An arginine on one helix of the target sat in the middle of the binding site, met by side chains from both chains of an antibody Fv. The target was the omega subunit of DNA-directed RNA polymerase from Pseudomonadota.

Target sequence: MARVTVEDCLEHVANRFELVMVATKRARDIAVRGEQPLVEWENDKPTVVALREIAQGLITPEMLDKD

Starting Fv: VH: EVQLVQSGAEVKKPGSSVKVSCKASGYTFGGTYYSWVRQAPGQGLEWMGEIFTYNGRTYYAQKFQGRVTITADESTSTAYMELSSLRSEDTAVYYCARDWEGIVPFAYWGQGTLVTVSS VL: NFMLTQPHSVSESPGKTVTISCTRSSGRIKKRATQWYQQRPGSAPTTVIYRNDKKPSGVPDRFSGSIDSSSNSASLTISGLKTEDEADYYCQSSGSGPPDHVFGGGTKLTVL

All structures and outcomes here were computed predictions, not measurements. Numbering runs sequentially along each chain, and residues without a heavy-chain or light-chain label belong to the target.

In the starting model, that arginine, R28, formed salt bridges with heavy-chain E50 and D99, lay against heavy-chain Y33 and hydrogen-bonded to light-chain H101. CDR-H2 covered F17 and M21, while CDR-L3 ran past R33.

## Round 1: light-chain G95F

Predicted affinity after light-chain G95F stood level with that of the starting design. This CDR-L3 glycine only grazed R33, and phenylalanine did no more, so the added ring apparently found nothing to rest on. Glycine was kept.

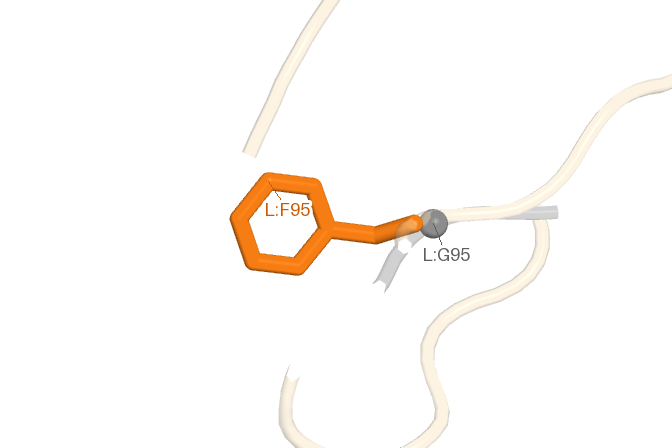
Light-chain G95F, with the old residue in gray and the new in orange; target residues, blue in other close-ups, are too distant to appear. Throughout, dashed lines are the polar contacts of just the one model drawn; only those that persist from model to model count as bonds in the text.

## Round 2: heavy-chain F52L

Computationally, the binder carrying heavy-chain F52L bound less well than the starting design. The CDR-H2 phenylalanine had rested against M21 and T24, whereas the leucine variant could not be placed reliably. A broad, flat ring probably covered this helix face better than a branched side chain could. Phenylalanine stayed.

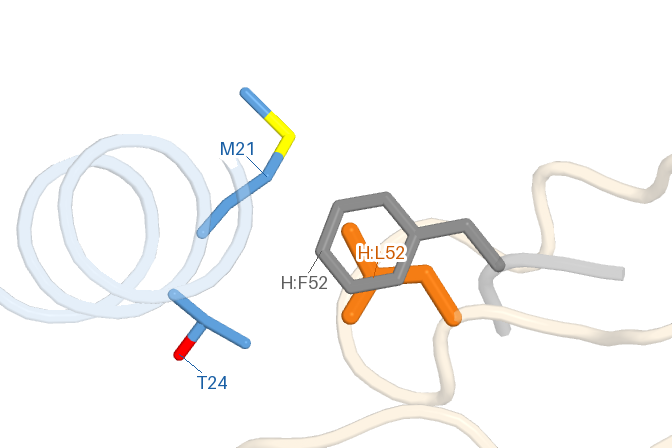
Heavy-chain F52L beside target M21 and T24.

## Round 3: heavy-chain D99N

For the heavy-chain D99N variant, predicted binding deteriorated sharply. The CDR-H3 aspartate had formed a salt bridge with R28, and with asparagine the model gave no dependable pose. Asparagine has nearly the same shape but is neutral, which pointed to the charge as the important feature. The replacement was dropped.

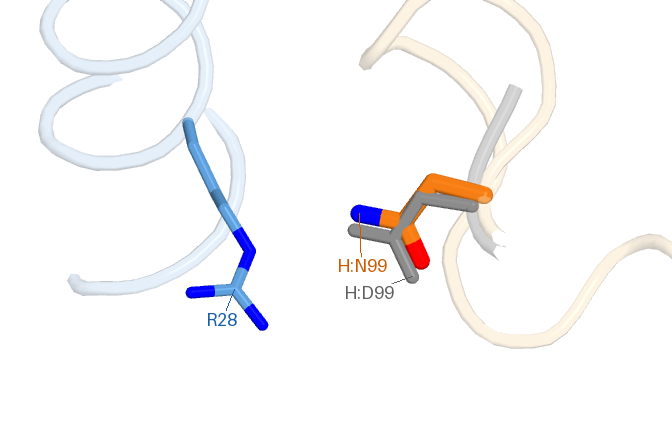
Heavy-chain D99N laid onto the earlier design's pose, with target R28.

## Round 4: light-chain G97S

The calculation placed light-chain G97S about level with the starting design. The CDR-L3 glycine had made a backbone hydrogen bond to R33, which serine merely brushed. Neighbouring light-chain S96 gained a backbone hydrogen bond to R33, perhaps offsetting the loss. Glycine remained.

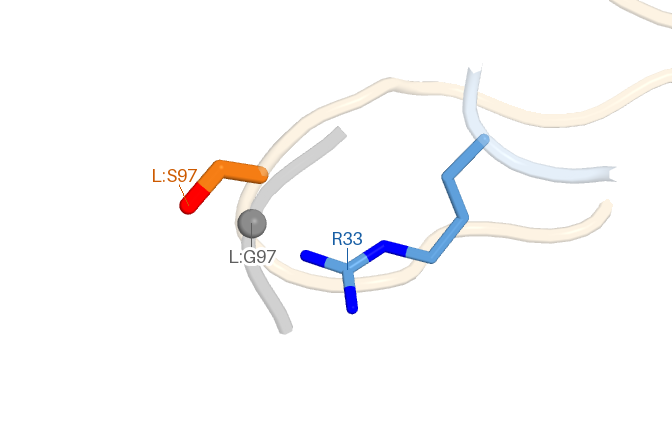
Light-chain G97S near target R33.

## Round 5: light-chain S94T

After light-chain S94T, the modelled affinity was higher. Serine and threonine alike made only glancing contact with V32 and R33 from CDR-L3. The gains appeared elsewhere, as light-chain R32 settled against R33 and light-chain R51 against A31. Threonine's extra methyl group may have adjusted how the neighbouring loops sat. This became the best design so far.

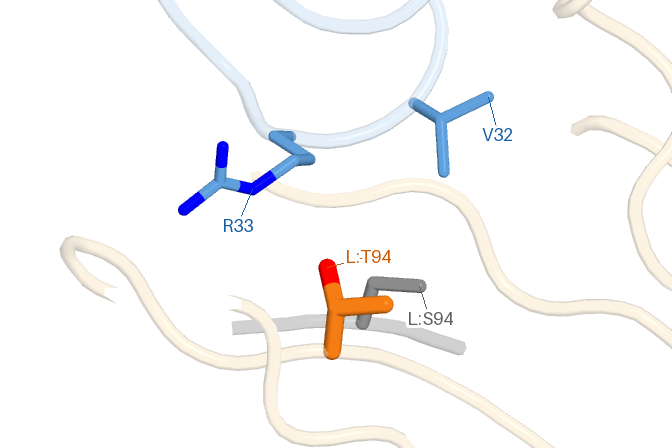
Light-chain S94T with target V32 and R33.

## Round 6: light-chain G97R

Light-chain G97R registered a fall in predicted affinity from the best design so far. Arginine gave up the backbone hydrogen bond to R33 and formed salt bridges with E35 and D67, while heavy-chain Y54 picked up V20. Exposed salt bridges often return little once the cost of shedding water is paid, and unlike in round 4, no substitute bond to R33 appeared. Either could explain the result, and glycine was retained.

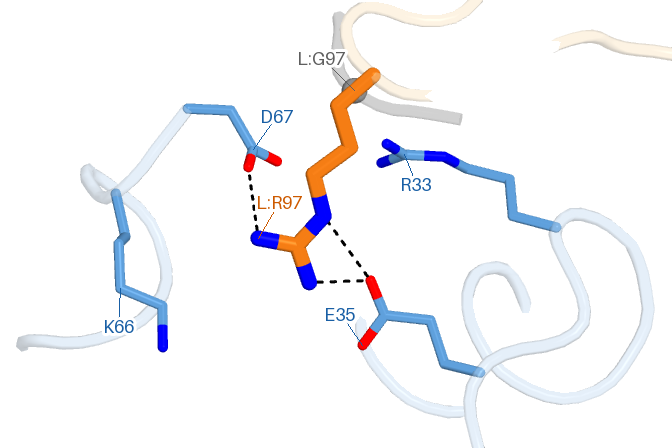
Light-chain G97R among target R33, E35, K66 and D67.

## Round 7: light-chain P98W

Computed affinity after light-chain P98W stood below that of the best design so far. Proline had skimmed R33 and D67, and tryptophan made no consistent contact. Light-chain R32 and T94 gained hydrogen bonds to the target backbone at R33 and V32 respectively, but light-chain A33 lost its packing against V32. The rigid proline may have served mainly to shape CDR-L3, and it stayed.

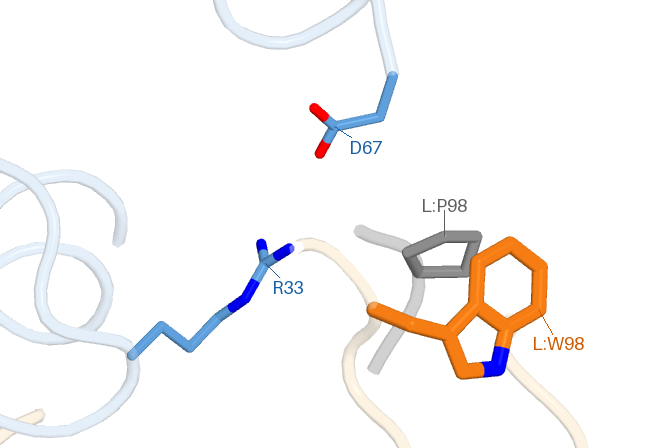
Light-chain P98W with target R33 and D67.

## Round 8: heavy-chain R57E

In the model, the binder carrying heavy-chain R57E bound less favorably than the best design so far. The CDR-H2 arginine had paired with D65 and hydrogen-bonded to the backbone of L64. Glutamate found a salt bridge with K25 but brought its negative charge close to D65. That repulsion and the lost bonds probably outweighed the gains, which included heavy-chain Y54 reaching V20 and light-chain R32 bonding to the R33 backbone. Arginine was kept.

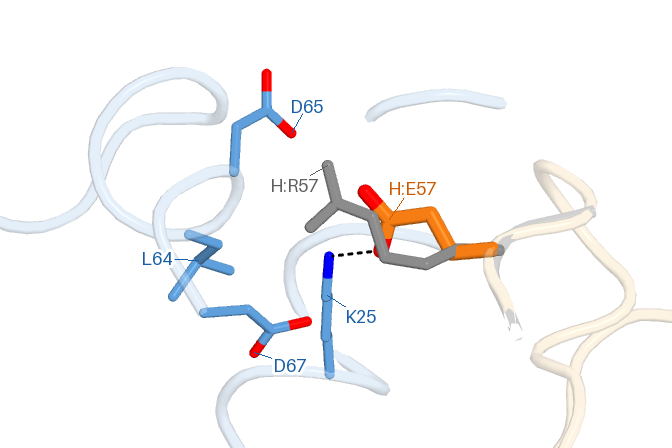
Heavy-chain R57E with target K25, L64, D65 and D67.

## Round 9: light-chain R32Y

For the light-chain R32Y variant, predicted binding improved greatly. Both residues lay against target R33 from CDR-L1, but the original pairing put two positive charges together. Tyrosine probably relieved that repulsion while offering an aromatic face, a good partner for arginine. Light-chain G95 also gained a backbone hydrogen bond to R33. The replacement joined light-chain S94T in the best design so far.

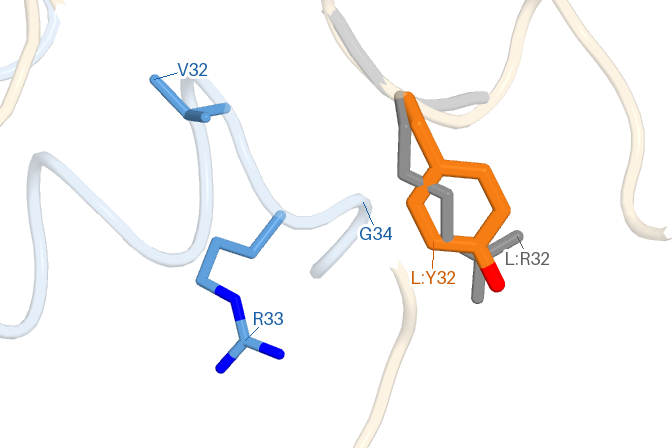
Light-chain R32Y beside target V32, R33 and G34.

## Round 10: light-chain R51H

Modelling placed light-chain R51H roughly level with the best design so far. The CDR-L2 arginine had leaned on A31 and P46, while the shorter histidine only just reached A31 and V32. Heavy-chain R57 gained a hydrogen bond to the L64 backbone. The lost packing was apparently either modest in value or compensated, and arginine stayed.

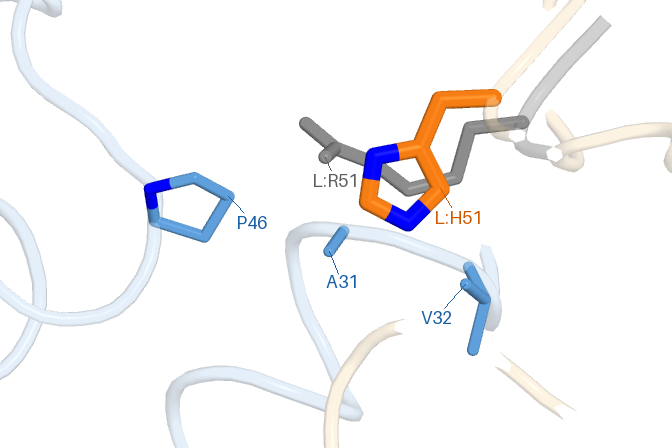
Light-chain R51H with target A31, V32 and P46.

## Round 11: light-chain R51Y

After light-chain R51Y, the expected affinity was far lower. Tyrosine held A31 but not P46, and light-chain G95 lost its backbone hydrogen bond to R33, although heavy-chain R57 gained packing against D65. Histidine had also let go of P46 without penalty, so the likelier cause was the bulkier ring disturbing the light chain's fit. The replacement was discarded.

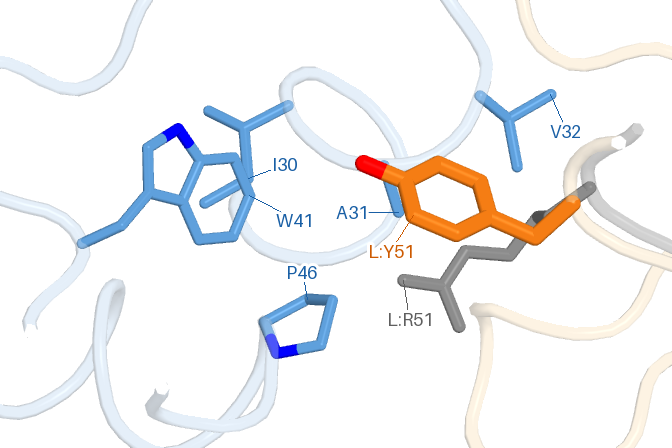
Light-chain R51Y among target I30, A31, V32, W41 and P46.

## Round 12: heavy-chain I103Y

Heavy-chain I103Y registered a rise in predicted affinity. Isoleucine in CDR-H3 had contacted A27, A31 and P46. Tyrosine left A31, kept the other two and extended to K45 and T47. Heavy-chain E101 gained packing and a hydrogen bond with T47, and heavy-chain R57 bonded to the D65 backbone. The longer aromatic side chain seemed to span this surface better, and it was carried forward into the best design so far.

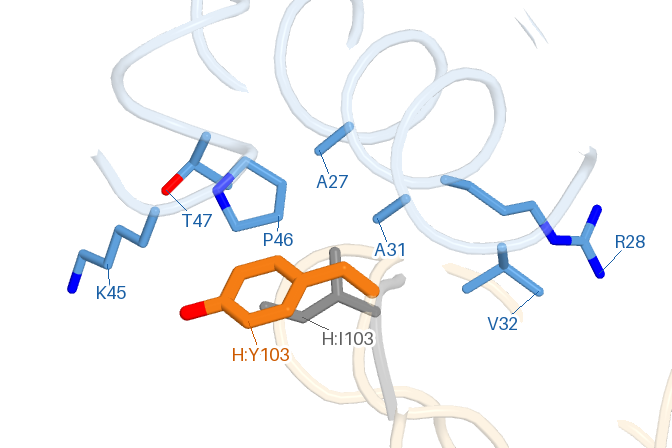
Heavy-chain I103Y with target residues including A27, A31, K45, P46 and T47.

## Round 13: heavy-chain Y33F

Predicted affinity after heavy-chain Y33F stood far below that of the best design so far. Both rings sat against K25 and R28 from CDR-H1, so the contacts did not explain the drop. The hydroxyl may have supported the polar network around R28, though that was conjecture. Tyrosine was retained.

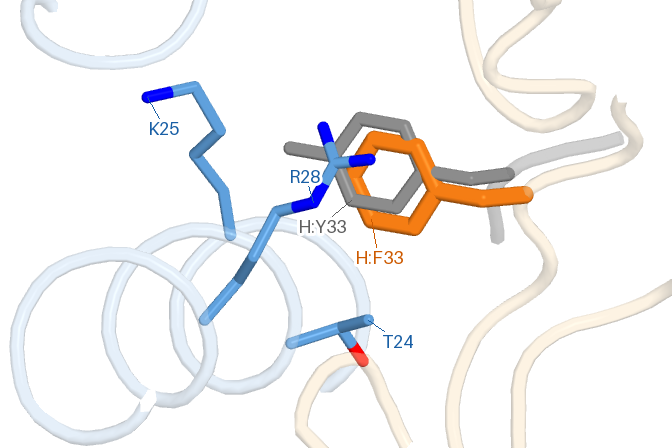
Heavy-chain Y33F beside target T24, K25 and R28.

## Round 14: light-chain S96Q

Computationally, the binder carrying light-chain S96Q bound comparably to the best design so far. Serine and glutamine each had only marginal contact with R33, suggesting that extra polar reach offered little at this CDR-L3 position. Serine stayed.

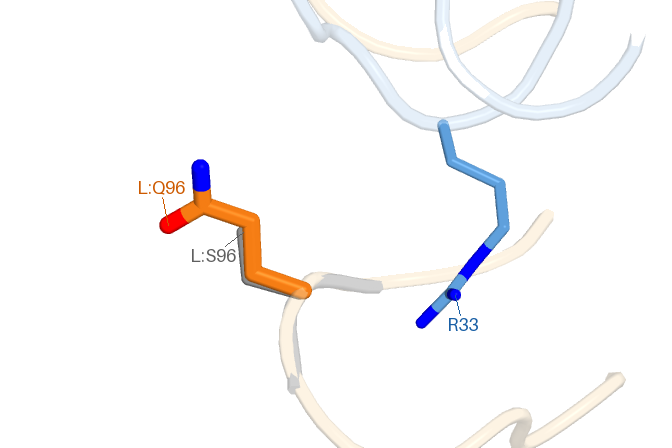
Light-chain S96Q near target R33.

## Round 15: heavy-chain Y103G

For the heavy-chain Y103G variant, modelled binding weakened. Glycine kept none of tyrosine's contacts with A27, K45, P46 and T47. Heavy-chain E101 also lost T47, and heavy-chain P105 lost V32. Heavy-chain W100 came to rest on A27, R28 and A31, apparently without making up the difference. As in round 12, the larger side chain fared better, and tyrosine remained.

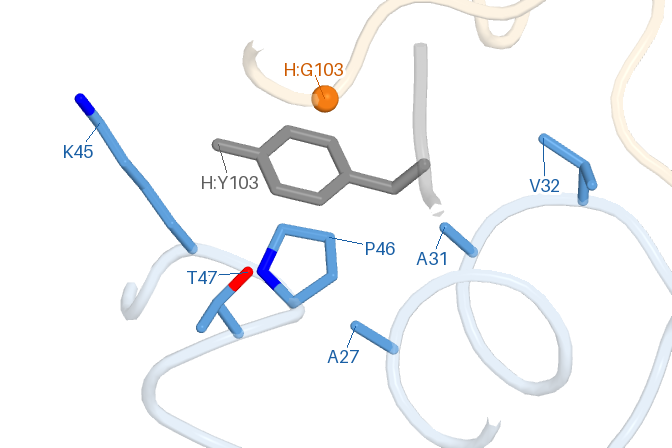
Heavy-chain Y103G with target residues including A27, V32, K45, P46 and T47.

## Round 16: heavy-chain E50G

The prediction placed heavy-chain E50G far below the best design so far. The replacement removed the CDR-H2 carboxylate that had paired with R28, and no trustworthy pose emerged. Together with round 3, this suggested that R28 needed both acidic partners. Glutamate was kept.

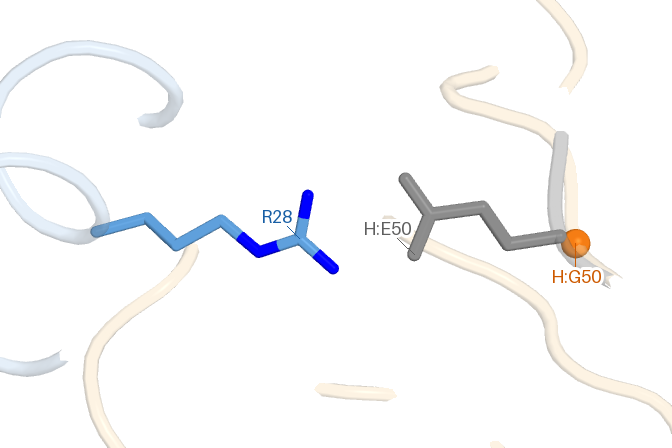
Heavy-chain E50G laid onto the earlier design's pose, with target R28.

## The resulting design

The best design overall carried light-chain S94T, light-chain R32Y and heavy-chain I103Y. Its predicted binding was far better than that of the starting Fv, and its interface was modelled with confidence.

Final Fv: VH: EVQLVQSGAEVKKPGSSVKVSCKASGYTFGGTYYSWVRQAPGQGLEWMGEIFTYNGRTYYAQKFQGRVTITADESTSTAYMELSSLRSEDTAVYYCARDWEGYVPFAYWGQGTLVTVSS VL: NFMLTQPHSVSESPGKTVTISCTRSSGRIKKYATQWYQQRPGSAPTTVIYRNDKKPSGVPDRFSGSIDSSSNSASLTISGLKTEDEADYYCQSTGSGPPDHVFGGGTKLTVL

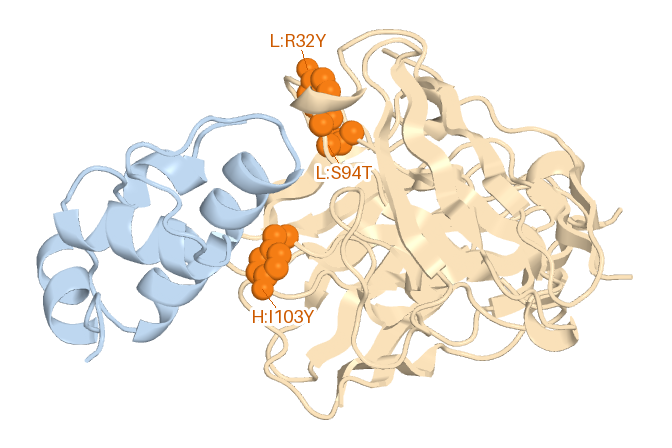
The final complex, with the target in pale blue, the binder in pale orange and the replaced side chains as orange spheres.

## What the target wanted

Around R28, the predictions favored acidic side chains at heavy-chain 50 and 99 and tyrosine, hydroxyl included, at heavy-chain 33. They also favored aromatic rings on the surrounding surfaces: phenylalanine at heavy-chain 52 against M21, tyrosine at heavy-chain 103 reaching from A27 to T47, and tyrosine at light-chain 32 against R33. CDR-L3 did best with threonine at light-chain 94 and proline at 98, while glycines at light-chain 95 and 97 sufficed for backbone hydrogen bonds to R33.

The models argued against removing either acid near R28, shrinking heavy-chain 52 or 103, and placing like charges together, as with glutamate at heavy-chain 57 near D65 or arginine at light-chain 32 near R33. Large side chains were not welcome everywhere: tyrosine at light-chain 51, arginine at light-chain 97 and tryptophan at light-chain 98 all lowered predicted affinity, even though each brought new contacts somewhere in the interface.